The binder covers a surface made mostly of β-strands, with neighboring loops and a little helix, on GspL, a type II secretion system protein from Pseudomonas. The target sequence may represent just one domain.

Target: MSRLRIALPPLPELARETTVAFARLDRAGRVTESGHSTLSALASGPKTSGVECYLHPLDSVLTGIDLPPLSGSRLKAAVICAAQGLMLGNSDQMHIAHSARDAQGHVQVAWLPKESLERLTGLLSQMRLLLRGLYPAPFGLPTPVAGQISAGLLEEHWLMRHGLDHAV

Starting minibinder, 81 residues: SIMKEYIIIHVDDNKLTVTIYRPDGIIRKTFELDENKLRIESASVVDGSLEVIIRRKGSKRYWRLRISKDGKIKLRVEEEN

Predicted structure:
């Protein structure tokens, strides 16, 4: 069964008939079809095992933080505390996700408003699209190795990913 | 990767490589710089262009790489006072 990847427009503009960029992948991860289509047409098309969505650059924040050795709920609490100091608004209104802490103590953190997330998941659920992943826009770029930056221009927005050995 | 156009910037010791991937082809430019142990210090957007600062830790000399939205690559050596 194939997978469907969608590059989302700004969430306030997203509706059933909104045109989105997409790619369909086979089990081996090869792109079998790509282009632009409405969300409703994609939902009515070939059956998929799930949808992976890439958020528009304006809809989420992605940043890195440094944390001491922590795990589980203590790591999550530390991430929320650190993110609150960086965000506009109240963390209670934000959905916050984070990576594992790497060997150098780096954690990647992303957030978006809970209301925005609920609207997106509600729309996808109504269309019977199973959300399997939701990623910040830069994750659409190739993963960089040490000493690299991956960059790209999407709808006049620069996106960047840094390799792990870069100073923050 | 879902993006069809992207740029890879790689610094290895004294070598800076900028590779631009597009559906119509790949452009690669390699600069051999006259200083070693260079690292990417920062990346940001300046006047709509991607700007990358490349420096050996502690050096007053650095390279400013700029890549415009249309893919023009500019590299300048600079020195802090």
């Amino acid at each position: 069964m194939s997978r469907l990847r969608i590059a989302l427009p700004p969430l306030p503009e997203l509706a059933r008939e909104t045109t989105v960029a997409f790619a369909r992948l086979d089990r081996a991860g090869r792109v079998t079809e790509s282009g632009h289509s409405t969300l409703s047409a994609l939902a009515s098309g070939p059956k998929t095992s799930g949808v992976e969505c890439y958020l528009h650059p304006l809809d989420s924040v992605l940043t890195g933080i440094d944390l001491p050795p922590l795990s589980g709920s203590r790591l999550k609490a530390a991430v929320i505390c650190a993110a609150q100091g960086l965000m506009l608004g109240n963390s209670d209104q934000m959905h916050i996700a984070h990576s594992a802490r790497d060997a150098q103590g780096h954690v990647q953190v992303a957030w978006l408003p809970k209301e925005s997330l609920e609207r997106l998941t509600g729309l996808l659920s109504q269309m019977r699209l199973l959300l399997r992943g939701l990623y910040p826009a830069p994750f659409g770029l190739p993963t960089p190795v040490a000493g690299q930056i991956s960059a790209g221009l999407l709808e006049e927005h620069w996106l960047m990913r840094h390799g792990l050995d870069h100073a923050v | 990767s879902i993006m069809k156009e992207y740029i890879i910037i790689h610094v290895d010791d004294n070598k800076l490589t900028v590779t631009i991937y597009r559906p119509d082809g790949i452009i690669r430019k390699t600069f051999e710089l006259d200083e070693n142990k260079l690292r990417i210090e920062s990346a940001s957007v300046v006047d709509g262009s991607l700007e990358v600062i490349i420096r050996r830790k502690g050096s007053k000399r650095y390279w400013r790489l700029r890549i415009s939205k249309d893919g023009k690559i500019k590299l300048r050596v600079e020195e802090e006072n």

The binder's first strand pairs, backbone to backbone, with target residues G147 to A151. Its N-terminal loop lies against the target's G140 to P142, while its fourth and fifth strands reach the target's I149, W158 and M160.

All structures and effects on binding are computational judgments of a modelled interface, not measurements. Each trial makes one substitution in the binder and is compared with the parent sequence, the best design so far.

## Trial 1: E5S

What happens when a glutamate in the N-terminal loop becomes serine?

Result: Predicted binding is unchanged. E5 only grazes the target's G152, and serine makes no lasting contact, so little seems to be at stake.

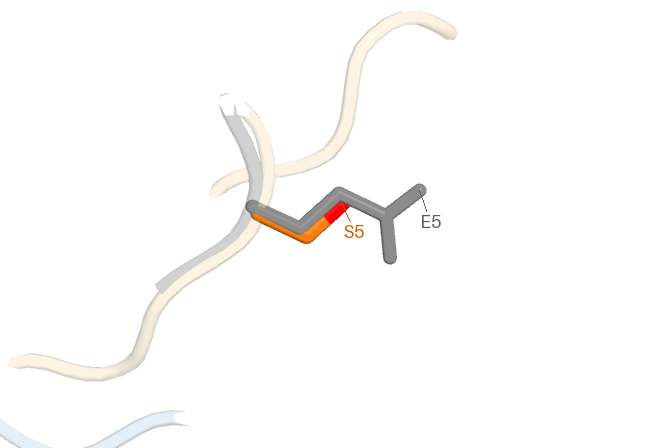
E5S, with the old side chain gray and the new one orange; target residues, blue in these close-ups, are too distant to appear. These views use one predicted model apiece and draw its polar contacts as dashes; the discussion ignores those that don't recur across predictions.

## Trial 2: I40M

How does flexible methionine compare with branched isoleucine in the fourth strand?

Result: The design is about as likely to bind, by the model. Methionine keeps the target's Q148 and I149 but loses H166, which appears dispensable.

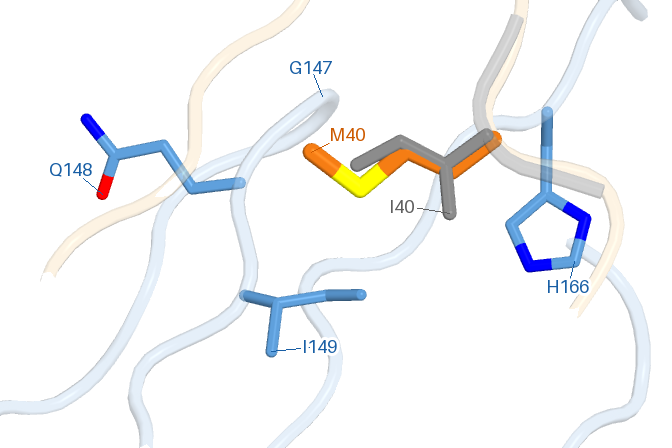
I40M with target G147, Q148, I149 and H166.

## Trial 3: A43T

What does threonine do further along that strand?

Result: Predicted binding holds level. Alanine brushes the target's I149, M160 and H162, whereas threonine rests against them and hydrogen-bonds to H162. Binder I2 also gains target I6. The contacts do not explain why no benefit follows.

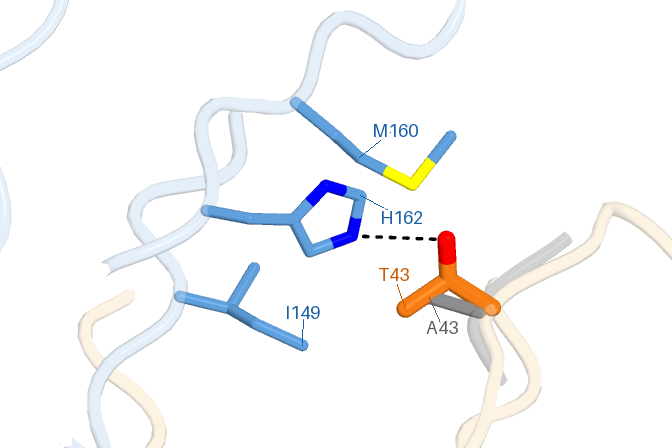
A43T with target I149, M160 and H162.

## Trial 4: S1A

Does the first residue's hydroxyl matter?

Result: There is no predicted gain or loss. Alanine lies against the target's L141 and P142, just as serine does.

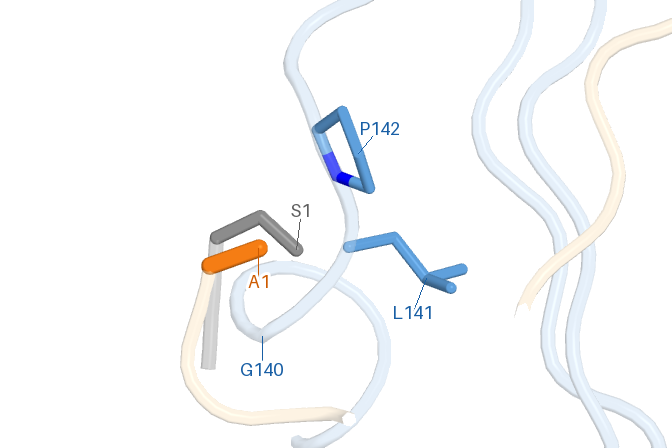
S1A with target G140, L141 and P142.

## Trial 5: A43V

How does valine, shaped like threonine but nonpolar, fare at position 43?

Result: It is expected to bind much like the parent sequence. Valine meets the target's I149 and M160 more fully than alanine, but not H162. With either branched residue, closer packing here seems to add little.

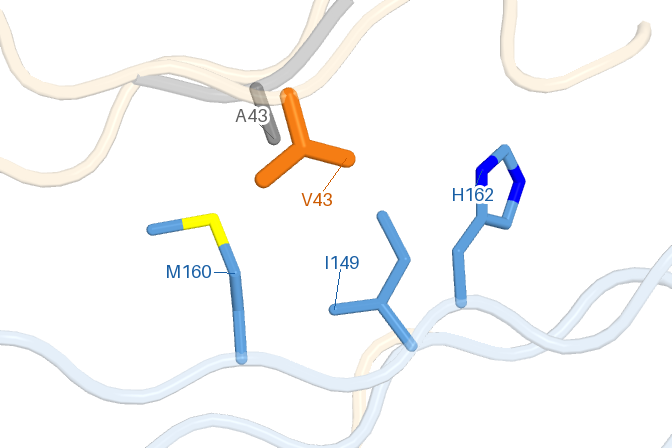
A43V with target I149, M160 and H162.

## Trial 6: V45L

What follows from lengthening a fourth-strand valine to leucine?

Result: The substitution is predicted to destabilize the complex, and valine stays. Both residues touch the target's W158, so the contacts do not explain the loss. Leucine's forked tip may sit awkwardly beside the ring.

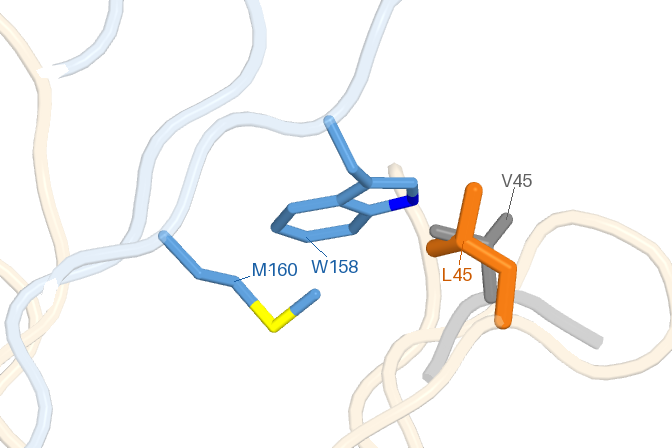
V45L with target W158 and M160.

## Trial 7: V11A

Does trimming a first-strand valine to alanine make a difference?

Result: Predicted binding stays about the same. The hydrogen bond to the target's G147 joins the two backbones, and alanine supplies it too.

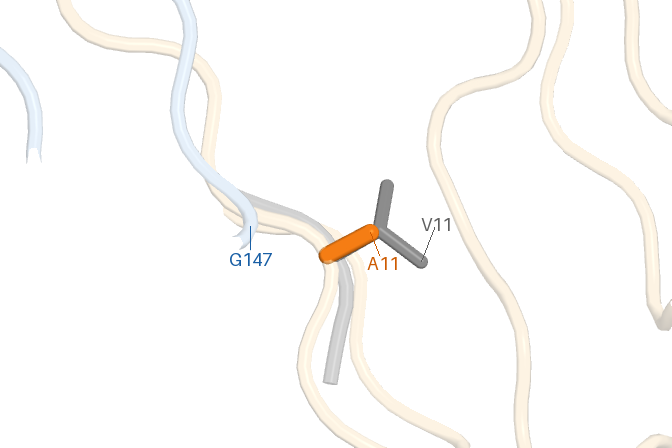
V11A with target G147.

## Trial 8: H10N

What if the neighboring histidine becomes asparagine?

Result: The complex is predicted to be about as stable. The smaller side chain gives up the target's G147 but stays against Q148, suggesting that the ring is unnecessary.

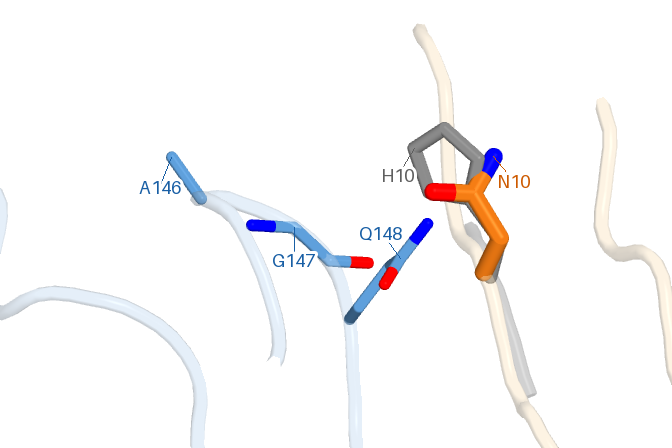
H10N with target A146, G147 and Q148.

## Trial 9: V45R

How does long, positively charged arginine fare at position 45?

Result: Predicted binding is stronger, and V45R joins the parent sequence. Arginine touches the target's W158, as valine does, and binder I2 picks up target I6, which also happens in neutral trial 3. These contacts leave the gain unexplained. Arginine's slender chain and flat, charged end may suit an aromatic ring, and the nearby acidic target E156, better than valine or leucine can.

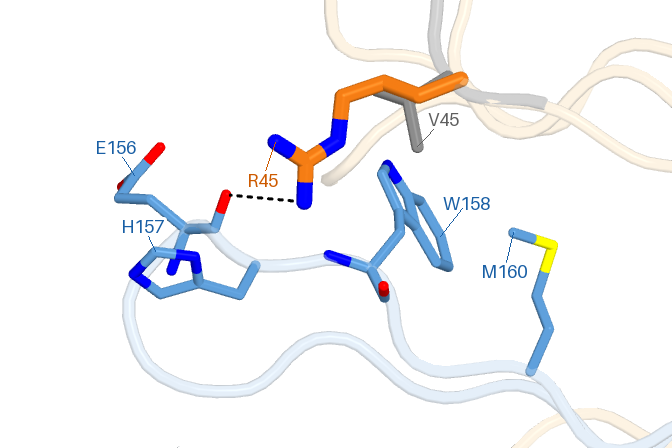
V45R with target E156, H157, W158 and M160.

## Trial 10: M3Y

What does tyrosine do in place of the N-terminal loop's methionine?

Result: The design is expected to be a stronger binder, and M3Y is carried forward alongside V45R. Methionine touches the target's L141, G152 and L159 and shares a backbone hydrogen bond with G140. Tyrosine loses that bond and G152, but nestles among the target's A137, G140, L141, L154 and L159 and hydrogen-bonds to the A137 backbone. Its ring probably fills this nonpolar pocket better, with the hydroxyl offering a polar anchor.

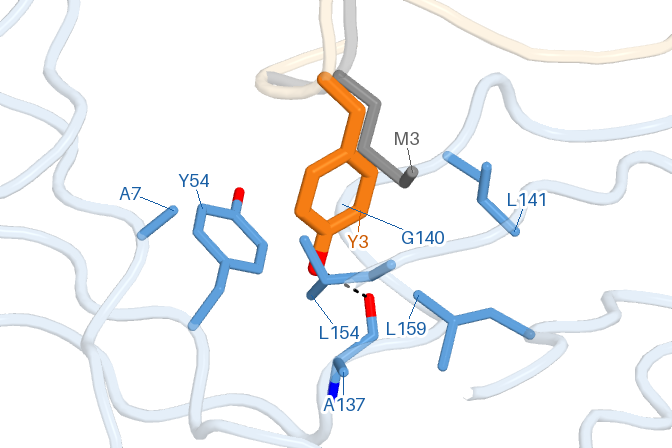
M3Y with target A7, Y54, A137, G140, L141, L154 and L159.

## Trial 11: K72E

Does reversing a charge in the seventh strand matter?

Result: The prediction is essentially unmoved. Neither lysine nor glutamate keeps any contact with the target.

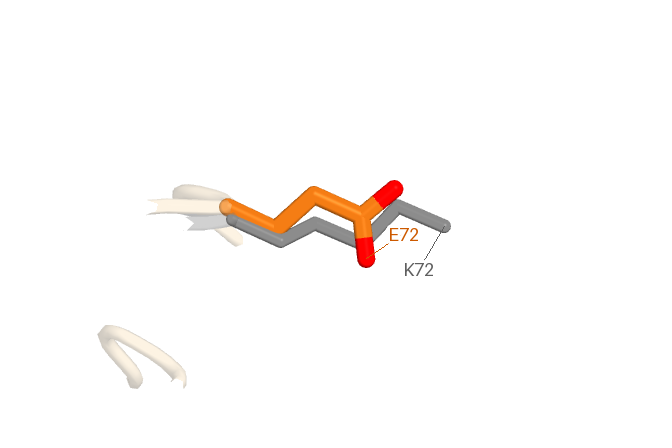
K72E, with no target residue near enough to draw.

## Trial 12: S44G

What happens when a fourth-strand serine loses its side chain?

Result: The design is no more or less likely to bind, by the model. Serine and glycine both merely skim the target's M160.

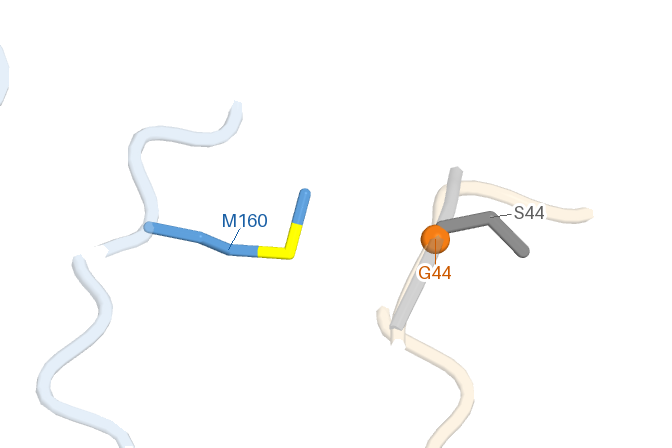
S44G with target M160.

## Trial 13: K4E

What about a charge reversal in the N-terminal loop?

Result: Predicted binding is similar. Lysine's hydrogen bond to the target's S34 gives way to a faint touch on H36. Binder I2 gains target A23, and binder R45 moves a hydrogen bond, present in the current parent sequence, from the target's E156 backbone to that of W158. The S34 bond appears expendable.

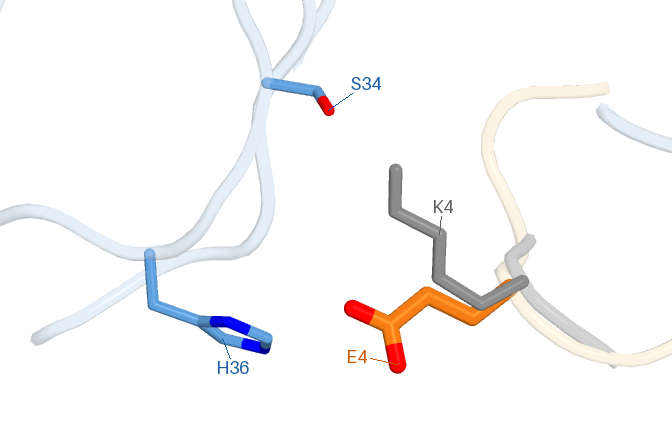
K4E with target S34 and H36.

## Trial 14: I2W

How does tryptophan compare with isoleucine at position 2?

Result: This is a predicted loss, so isoleucine remains. Tryptophan keeps the contacts with the target's R5, F22, Y54 and G140, including the backbone hydrogen bond to G140, and adds I6, A7 and A23. Touching more residues need not mean fitting better: the bulky ring may crowd the site, though the contacts alone do not show this.

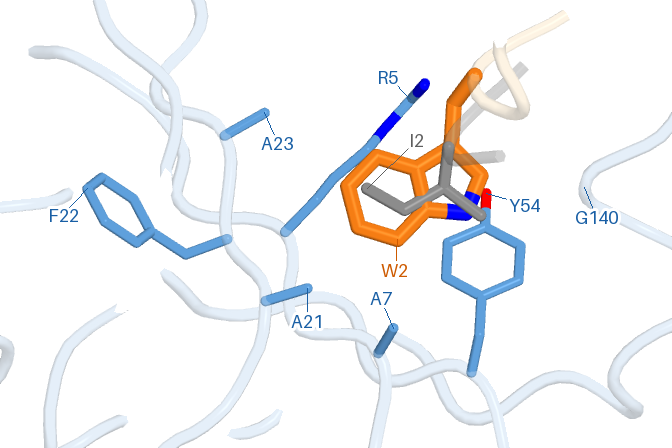
I2W with target R5, A7, A21, F22, A23, Y54 and G140.

## Trial 15: K15E

Does swapping lysine for glutamate in the second strand have an effect?

Result: The variant is expected to bind about equally well. Neither residue engages the target, which probably explains the indifference to charge.

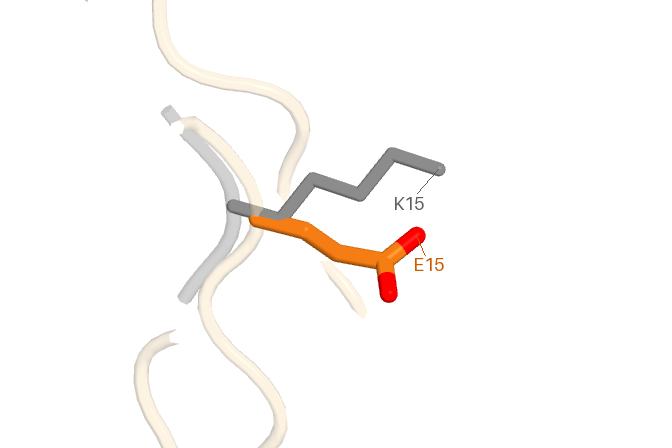
K15E, with no target residue near enough to draw.

## Trial 16: H10D

What does a negative charge do at position 10?

Result: No gain or loss is predicted. Aspartate stays against the target's Q148 and hydrogen-bonds to it, replacing histidine's bond to the G147 backbone. Binder I2 loses target F22, while binder R45 shifts its bond from target E156 to W158 and reaches M160. Together with trial 8, this suggests that several polar residues serve here.

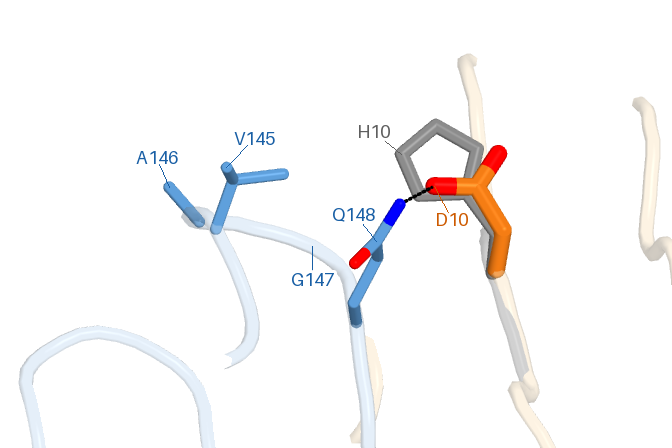
H10D with target V145, A146, G147 and Q148.

## Trial 17: F31Y

What comes of adding a hydroxyl to a third-strand phenylalanine?

Result: Predicted binding is much the same. Neither ring makes lasting contact with the target.

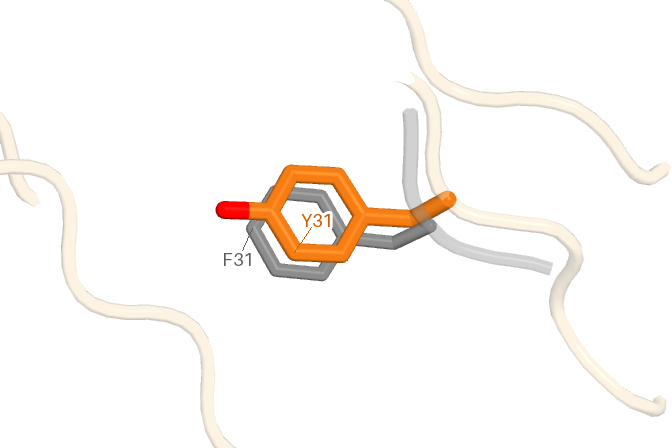
F31Y, with no target residue near enough to draw.

## Trial 18: I67F

How does an aromatic ring fare in the sixth strand?

Result: The predicted stability of the complex hardly changes. Phenylalanine leans on the target's W158, which isoleucine only grazes. Binder I9 gains target I149, binder I7 loses side-chain contact with target A151, and binder R45 rearranges as in trial 16. These shifts may offset one another.

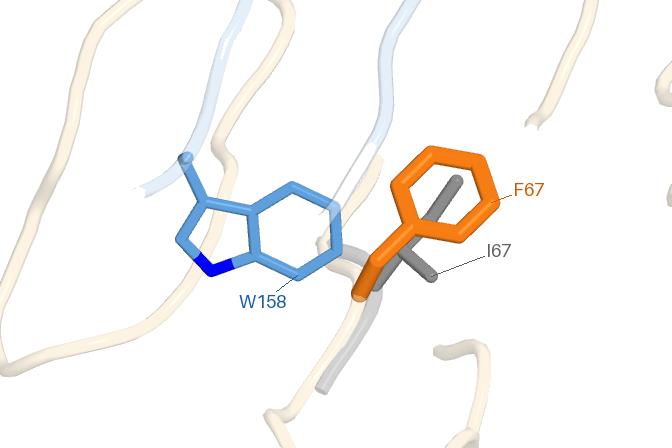
I67F with target W158.

## What the target favors

The best design carries M3Y and V45R. It is far more likely to bind than the starting design, by the model, and its interface is predicted with confidence.

Final sequence: SIYKEYIIIHVDDNKLTVTIYRPDGIIRKTFELDENKLRIESASRVDGSLEVIIRRKGSKRYWRLRISKDGKIKLRVEEEN

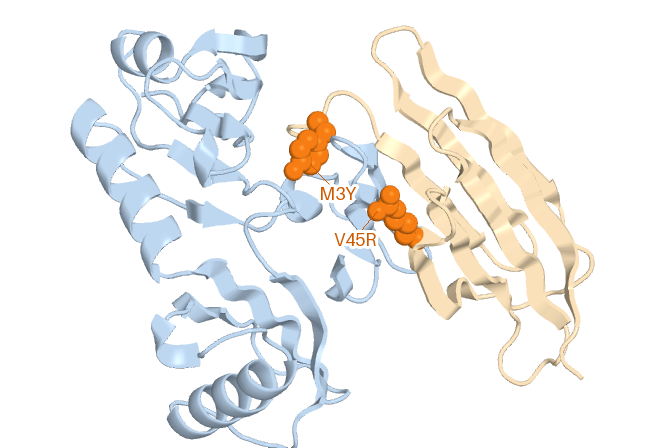
The final complex, target pale blue and binder pale orange, with the side chains that differ from the start as orange spheres.

The modelled interface rests on backbone pairing of binder I7, I9 and V11 with target A151, I149 and G147. Around it, nonpolar binder residues I8, I40, L50 and V52 cover the target's P142, I149, W158 and M160, and binder K69 forms a salt bridge with target E156. Most of these positions are never varied, so their preferences are untested.

The predictions favor tyrosine at binder position 3, where a ring with a hydrogen-bonding tip suits the pocket by target A137, L141, L154 and L159. At binder position 45 they favor arginine, lying against target W158 and within reach of the E156 backbone. At binder position 2 they prefer the compact, nonpolar isoleucine beside target R5, F22 and Y54.

They argue against tryptophan at binder position 2 and leucine at 45. Extra packing from binder positions 43 and 67, other polar residues at 10, and charge reversals away from the interface bring no predicted benefit.